Stepwise mutation of a nanobody against a DUF2059 domain-containing protein

The target was a DUF2059 domain-containing protein.

Target sequence: MPRIQKLLLPLLFTAALAACDQKPTREEQILANLPLQEAYDHNIERMAALLTRTHPQLDAATISNVLRKHLTVEDQRQDLYKLYSEKNFSDAEFATIVAATHDPAKAKALEQTEEGKRLSDKLTGLMRETARDKKVQALAEQRMQQVEQELEKLEKPGA

Starting nanobody sequence: QVQLQESGGGTVQPGGSLKLSCSAAPEDDVIIYLMGWFRQAPGQEREFVAGIRRSGTRTYYADSVKGRFTISRDNAMNAVYLQMNSVKAEDTAVYYCAAIGPFLLWLDPDDYIYWGQGTQVTVSS

This is the structural model for those sequences.
């Protein structure tokens, strides 16, 4: 499945840009138009479900709470700013992504086009480049060490 | 993407032993957080069996295999092994090697879990 659809959770509302003469920054456009909280909650929930396999004495809600302490929505916001930055996506490309985010029918139709396939491949490529960055990997490992240490305390008697 | 090659499956008698092997091709620079094994019996969901951290020595086991199965790794071979001892009929399943990349908030979990093709283990008299 193309990643554009995975990141394009339904949003029924667009923030109004009333009373401002200034062009919104890309970061402001990201916050107004991409479903940050919903995507964050979804990813935390999926990570917690995976960790219930390696920590069967803990339930998913407990693991989710530990994850949220160490992998914050602010962390995801910063990652999205970099991923969807003007360096990576032109204004036209970003507008296409936003339109697909707000309309599931447009998202589905876009996936059938050459442009939609190109954008999906571009997004996938950017994610892979970021995931291979050694500083990104070191930070992810550090955060997961903190998560694991806390989960281990909760599994031990007297925790 | 991470390419996983499994070996060692087959038929074994109850109470016997079997060793599964899995190697990850080093073509990608993606750091693996955890490698391990899942299994799926017919009509059942895929369940976790054992895992080992790529850093340190931390290991994880499902309760159903604790004390009977041992996971180990060989960093020089970029490989993990599952030593299955005292096997039971309930251990019959397709065993899948898995590699889990770093947890990154912008990735769907399906995009950082890599799966092998599976190897059949059959415990029968």
């Amino acid at each position: 499945m193309p990643r554009i659809q995975k990141l394009l959770l339904p949003l029924l509302f667009t923030a109004a840009l009333a009373a401002c003469d200034q062009k919104p920054t890309r970061e402001e456009q990201i916050l107004a138009n991409l479903p940050l909280q919903e995507a964050y909650d979804h990813n935390i929930e999926r990570m917690a479900a995976l960790l219930t396999r390696t920590h069967p004495q803990l339930d998913a809600a407990t693991i989710s709470n530990v994850l949220r302490k160490h992998l914050t929505v602010e962390d995801q916001r910063q990652d999205l700013y970099k991923l969807y930055s003007e360096k990576n996506f032109s204004d036209a490309e970003f507008a296409t992504i936003v339109a697909a985010t707000h309309d599931p029918a447009k998202a589905k139709a876009l996936e059938q086009t050459e442009e939609g396939k190109r954008l999906s491949d571009k997004l996938t490529g950017l994610m892979r480049e970021t995931a291979r960055d050694k500083k990104v990997q070191a930070l992810a490992e550090q955060r997961m060490q903190q998560v694991e240490q806390e989960l281990e305390k909760l599994e031990k008697p007297g925790a | 993407q991470v390419q996983l090659q499994e070996s060692g499956g087959g038929t074994v008698q109850p109470g016997g032993s079997l060793k599964l092997s899995c190697s990850a091709a080093p073509e990608d620079d993606v750091i693996i957080y955890l490698m391990g094994w899942f299994r799926q019996a017919p009509g059942q969901e895929r369940e976790f069996v054992a895992g080992i951290r790529r850093s340190g020595t931390r290991t994880y086991y499902a309760d159903s295999v604790k004390g009977r199965f041992t996971i180990s790794r060989d960093n020089a071979m970029n490989a993990v092994y599952l030593q299955m001892n005292s096997v039971k009929a309930e251990d019959t399943a397709v065993y899948y090697c898995a590699a889990i990349g770093p947890f990154l908030l912008w990735l769907d979990p399906d995009d950082y879990i890599y799966w092998g093709q599976g190897t059949q283990v059959t415990v029968s008299s």

All structures and binding effects described here were predicted, and none was measured.

The first step made Tyr60→Phe in CDR2 of the starting nanobody, which served as the template. The tyrosine had rested against target Thr54 and hydrogen-bonded to target Glu148. The variant ranked about the same, and the template was kept. Phenylalanine lost the hydrogen bond but touched target Thr54 and His55, while binder Arg58 gained a salt bridge to target Glu155, so the hydroxyl appeared dispensable.

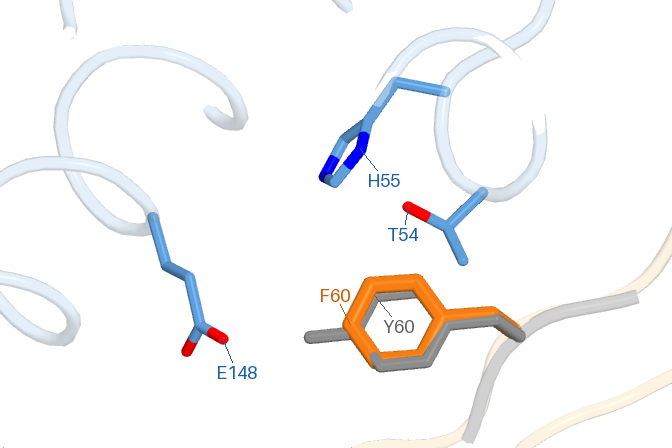
Tyr60→Phe beside target Thr54, His55 and Glu148, with the old side chain gray, the new one orange and target residues blue. These views use one predicted model apiece and draw its polar contacts as dashes; only those that persist from model to model count as bonds in the text.

Next came Leu107→Arg and Asp111→Trp in CDR3. The leucine had grazed target Asn43 and Met127, and the aspartate had paired with target Lys6. Predicted affinity decreased. Trp111 reached target Met127, but the nanobody shifted and its Phe103 lost contact with target Leu50 and Leu51. That loss of nonpolar packing may have outweighed the gains.

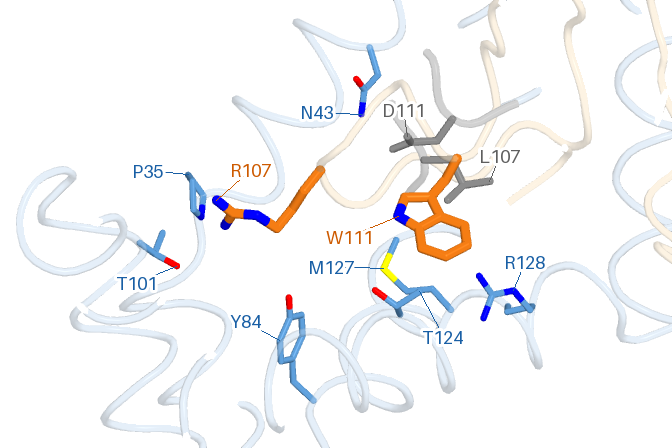
Leu107→Arg and Asp111→Trp near target Asn43, Tyr84 and Met127.

Tyr60→Thr was then combined with Phe103→Trp in CDR3. Tyr60 had contacted target Thr54 and Glu148, while Phe103 had sat among target Met47, Leu50, Leu51 and Met144. The pair ranked far worse, and the nanobody could not be placed reliably. Tryptophan may have been too bulky for that hydrophobic pocket, or threonine too small to replace a ring.

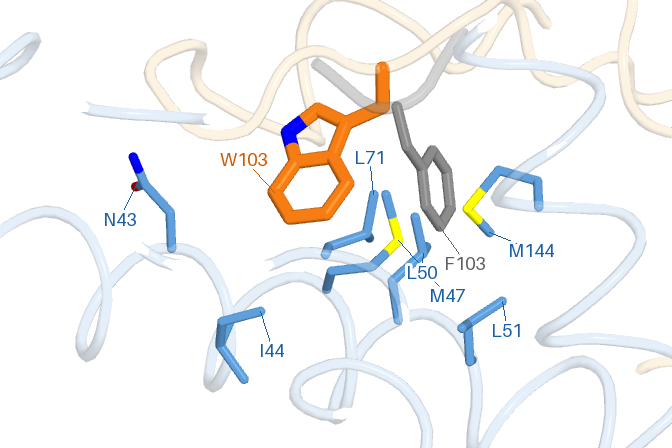
Phe103→Trp among target Met47, Leu50, Leu51 and Met144.

The fourth step made Leu107→Asp alone, replacing a side chain in light contact with target Asn43 and Met127. Predicted affinity decreased sharply, and no dependable binding geometry emerged. Such faint contacts did not explain so large an effect, although a charge may have been costly beside the loop's hydrophobic residues.

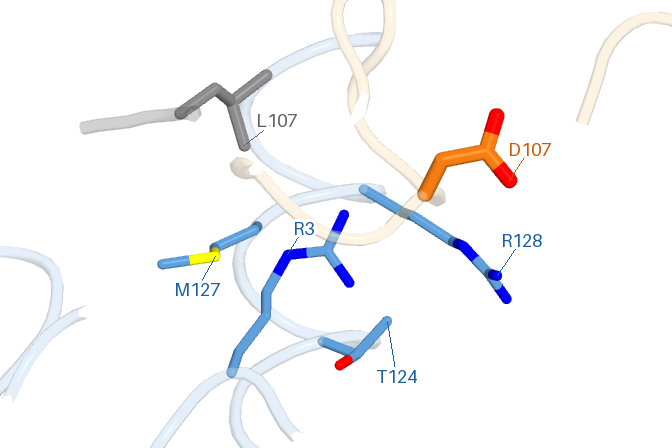
Leu107→Asp, superimposed on the template's pose, near target Thr124, Met127 and Arg128.

Tyr33→Ile in CDR1 was tried with Leu107→Tyr. Tyr33 had lain against target Met144 and hydrogen-bonded to target Glu148, whereas Leu107 had only brushed target Asn43 and Met127. This variant ranked far worse, with its position on the target uncertain. Isoleucine could not supply the hydrogen bond, and a ring at 107 may have crowded CDR3, but the effects were not separated.

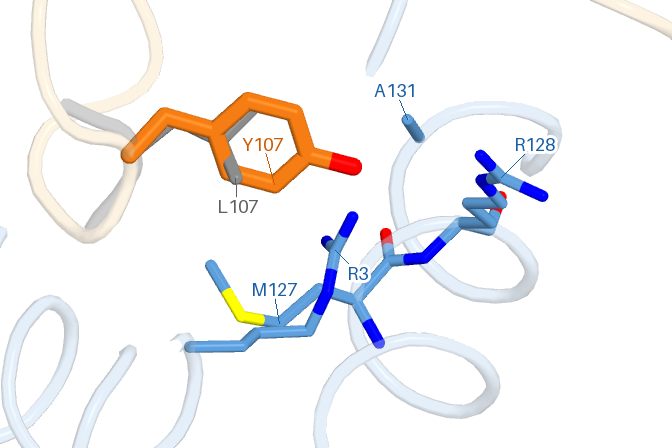
Leu107→Tyr near target Met127, Arg128 and Ala131.

The next step paired Arg58→Gln in CDR2 with Leu105→Lys in CDR3. The arginine had formed a salt bridge with target Glu152. The leucine had touched target Tyr40, Leu71, Asp75 and Gln76, its backbone hydrogen-bonding to target Asn43 and Gln76. A large decrease in predicted affinity followed, without a trustworthy model of the complex. Removing an ion pair and partly burying a lysine were both plausible causes.

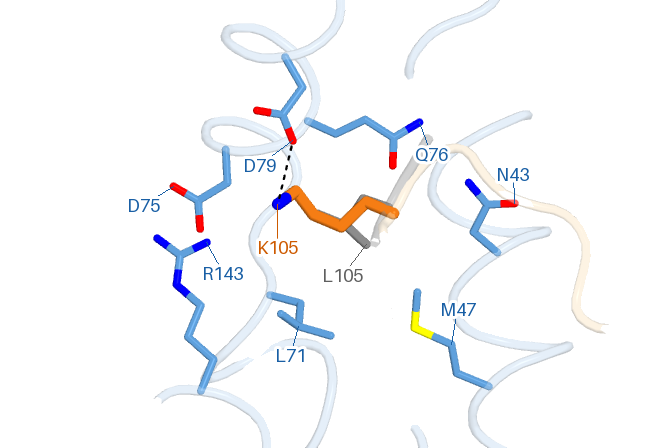
Leu105→Lys near target Asn43, Leu71, Asp75 and Gln76.

Asp29→Tyr in CDR1 came with Phe103→Asn. The aspartate had skimmed target Arg132 and Gln137, and the phenylalanine had occupied the target's methionine and leucine pocket. The design ranked far below the template and could not be docked with confidence. A small polar amide probably suited that pocket poorly, though the mutation at 29 may have contributed.

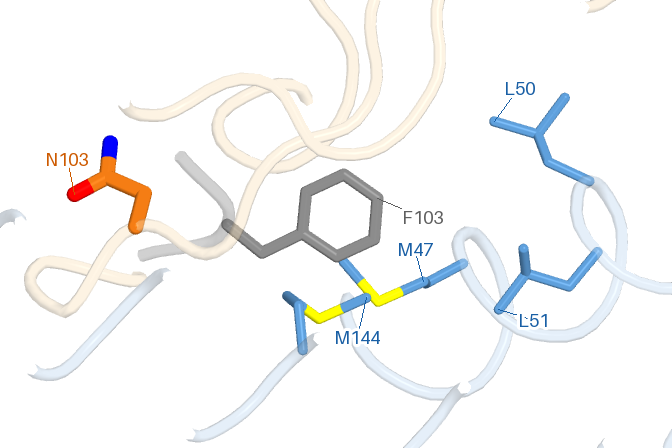
Phe103→Asn among target Met47, Leu50, Leu51 and Met144.

Leu104→Ile altered a CDR3 residue that had leaned on target Ala131. Predicted affinity increased, and this variant became the template. Isoleucine kept the contact, while binder Pro102 gained packing against target Ala140 and Glu141, and binder Arg58 paired with target Glu155. Hydrogen bonds from binder Ser55 to target Glu141 and from binder Leu105 to target Gln76 were lost. Branching closer to the backbone may have seated the loop more favorably.

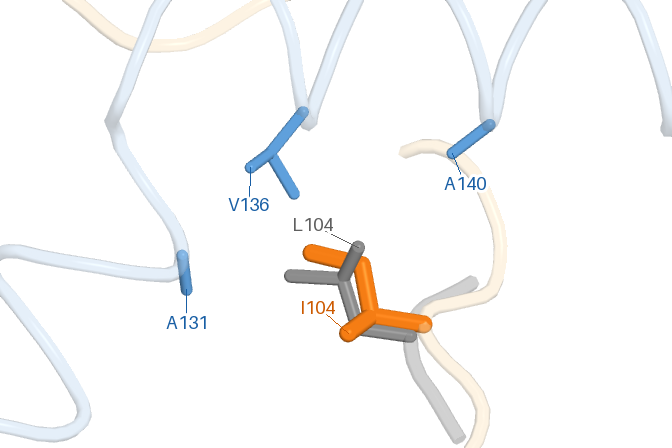
Leu104→Ile beside target Ala131, Val136 and Ala140.

On this template, Pro109→Ala and Tyr112→Thr were made in CDR3. The proline had pressed against target Arg46, and the tyrosine had just reached target Met47. The ranking was essentially unchanged, so neither was retained. Ala109 touched target Arg46 and Met47 and made a backbone hydrogen bond to target Asn43, while Thr112 had no lasting partner. Losses elsewhere, including binder Ile100 against target Leu50, may have cancelled the gains.

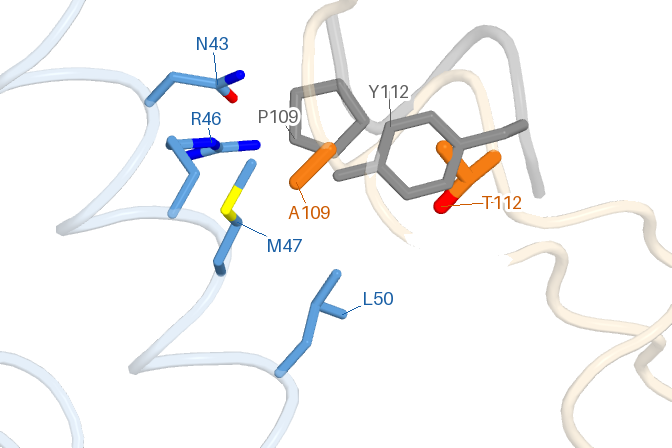
Pro109→Ala and Tyr112→Thr near target Asn43, Arg46, Met47 and Leu50.

The tenth step introduced Ile104→Met and Pro109→Asn, at residues that had contacted target Ala131 and Arg46, respectively. It ranked worse. Methionine reached target Val136 as well as Ala131, but asparagine scarcely met Arg46, and binder Phe103 lost contact with target Leu67. Replacing two conformationally restricted residues with flexible ones may have loosened CDR3.

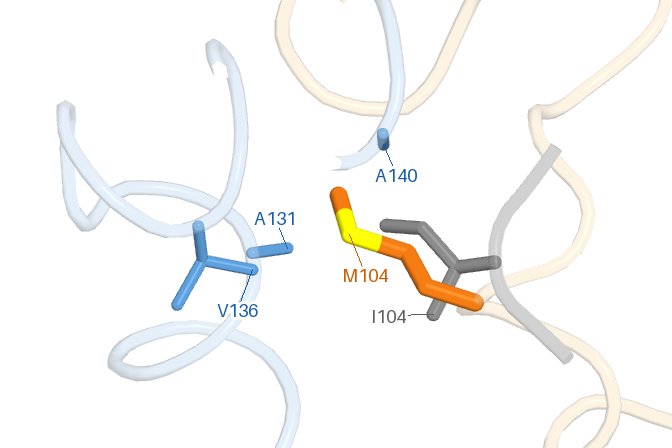
Ile104→Met beside target Ala131, Val136 and Ala140.

Phe103→Tyr and Trp106→Phe changed two CDR3 rings together. Phe103 had filled the hydrophobic pocket, while Trp106 had hydrogen-bonded to target Asp79 and lain against target Leu80, Met127, Thr130 and Ala131. Predicted affinity decreased. Tyr103 stayed in the pocket but lost target Leu67, and Phe106 gave up the hydrogen bond along with target Leu80 and Ala131. Either a buried hydroxyl or the smaller ring could have been responsible.

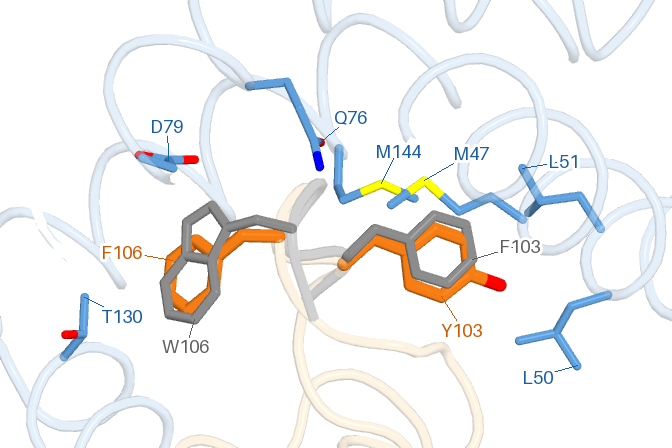
Phe103→Tyr and Trp106→Phe with target Met47, Leu50, Asp79, Thr130 and Met144.

Asp29→Leu was next joined to Tyr60→Ala. In the template, the Asp29 backbone had hydrogen-bonded to target Gln137, and Tyr60 had engaged target Thr54 and Glu148. The result ranked worse. Leu29 made no persistent contact, Ala60 kept only target Thr54, and binder Arg58 lost its salt bridge to target Glu152. The ring at 60 may have helped to position that arginine.

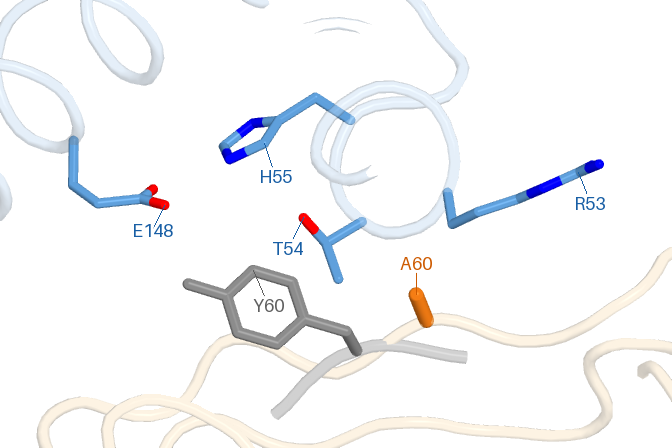
Tyr60→Ala near target Arg53, Thr54, His55 and Glu148.

The same positions then received Asp29→Glu and Tyr60→Asn, again replacing the partners of target Gln137, Thr54 and Glu148. Predicted affinity decreased greatly. Glu29 found no stable partner, Asn60 only grazed target Thr54 and His55, and binder Arg58 parted from target Glu155. Of the replacements at 60, only phenylalanine had been tolerated, suggesting a need for an aromatic ring, although every other replacement came with a second mutation.

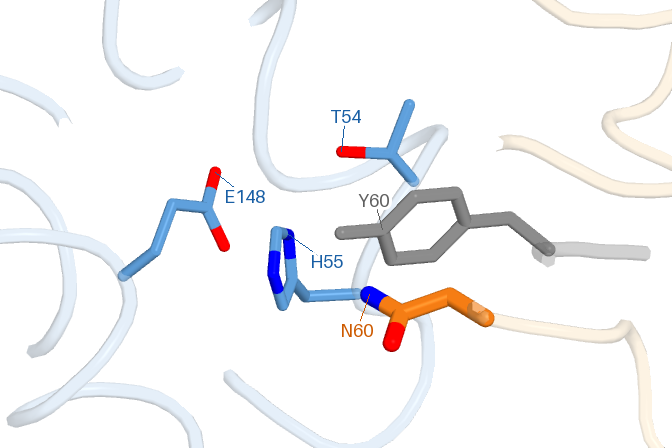
Tyr60→Asn near target Thr54, His55 and Glu148.

Val30→Ile in CDR1 was combined with Ser55→Arg in CDR2. The valine had touched target Arg132, and the serine had no regular contact in this template. The pair ranked better, and both mutations were carried forward. Ile30 remained against Arg132, while Arg55 formed a salt bridge with target Glu141, which binder Ile31 now also touched. Charge complementarity offered a likely reason, but the larger side chain at 30 may also have helped.

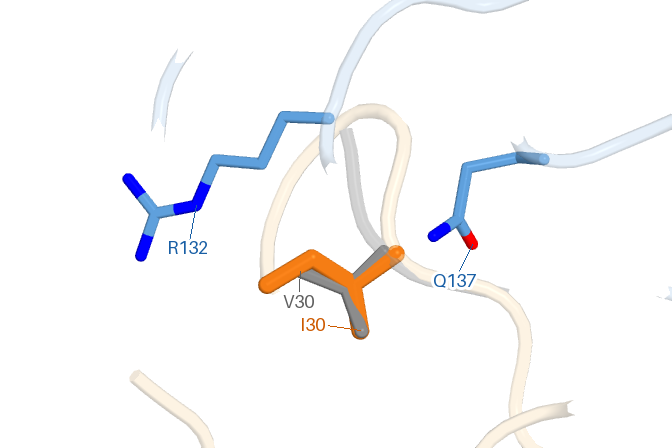
Val30→Ile beside target Arg132 and Gln137.

Leu105→Ala and Asp111→Gln followed in CDR3. The leucine had contacted target Tyr40, Leu71 and Gln76, and the aspartate by now had no consistent partner. Predicted affinity increased, giving a new template. Ala105 kept target Tyr40 and Leu71 and the backbone hydrogen bond to target Asn43. Gln111 settled against target Met127, and binder Trp106 gained a hydrogen bond to target Gln76. Alanine may have made room for the tryptophan, and a neutral amide may have suited the methionine better than a carboxylate did.

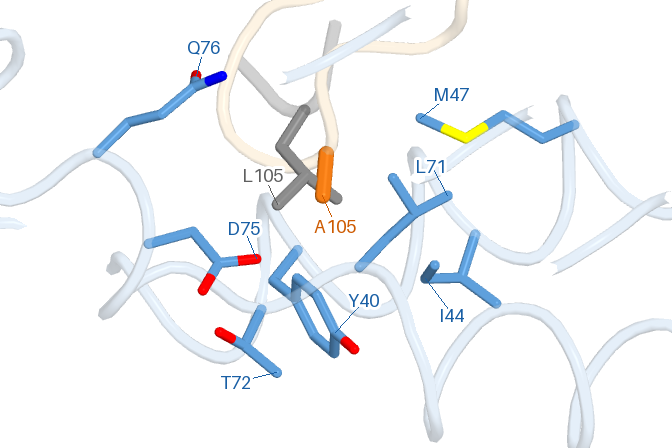
Leu105→Ala near target Tyr40, Leu71 and Gln76.

Phe103→Leu was then made alone. The ring had nestled among target Met47, Leu50, Leu51, Leu67, Leu71 and Met144. This variant ranked far worse. Leucine touched target Asn43, Met47 and Leu71 but missed the rest of the pocket, implying that hydrophobicity was insufficient without the size and shape of phenylalanine.

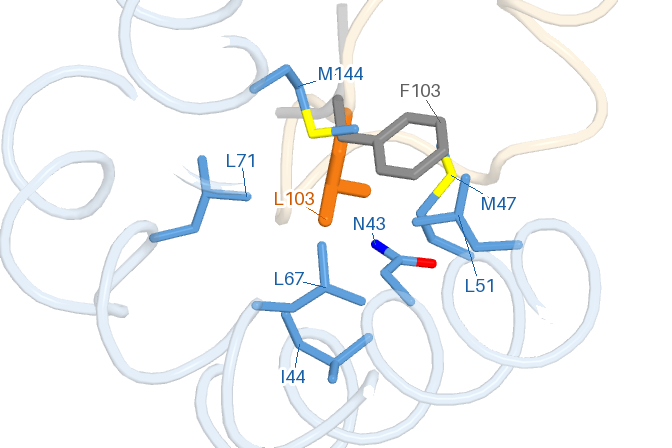
Phe103→Leu among target Met47, Leu51, Leu67, Leu71 and Met144.

The best design therefore carried Val30→Ile, Ser55→Arg, Leu104→Ile, Leu105→Ala and Asp111→Gln. It ranked far better than the starting nanobody, and its interface was predicted with confidence.

Final nanobody sequence: QVQLQESGGGTVQPGGSLKLSCSAAPEDDIIIYLMGWFRQAPGQEREFVAGIRRRGTRTYYADSVKGRFTISRDNAMNAVYLQMNSVKAEDTAVYYCAAIGPFIAWLDPDQYIYWGQGTQVTVSS

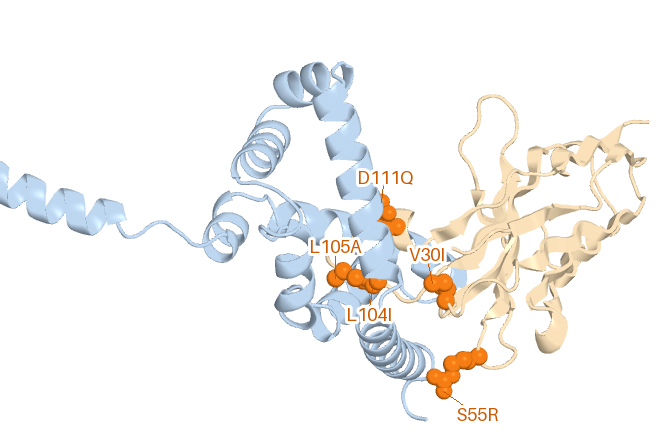
The final complex, with the target pale blue, the nanobody pale orange and side chains that differ from the start as orange spheres.

Against this target, the predictions favored a hydrophobic CDR3 lodged among helices. Binder position 103 was best as phenylalanine, filling the methionine and leucine pocket, and 106 as tryptophan, offering both a broad surface and a hydrogen bond. Around them, the preferred residues were isoleucine at 104, leucine at 107, and alanine at 105 together with glutamine at 111.

The predictions also favored complementary charges around this core, with binder Asp28 facing target Arg132, binder Asp108 and Asp110 facing target Arg46, and binder Arg53 and Arg58 facing target Glu148, Glu152 and Glu155. Arginine at 55 was favored together with isoleucine at 30, although its salt bridge was not evident in the final model. Aromatic rings at binder positions 33 and 60 appeared worth keeping. The clearest things to avoid were a smaller side chain at 103 and an acid at 107, followed, on the weaker evidence of paired mutations, by lysine at 105, a smaller ring at 106, and a polar or bulkier residue at 103.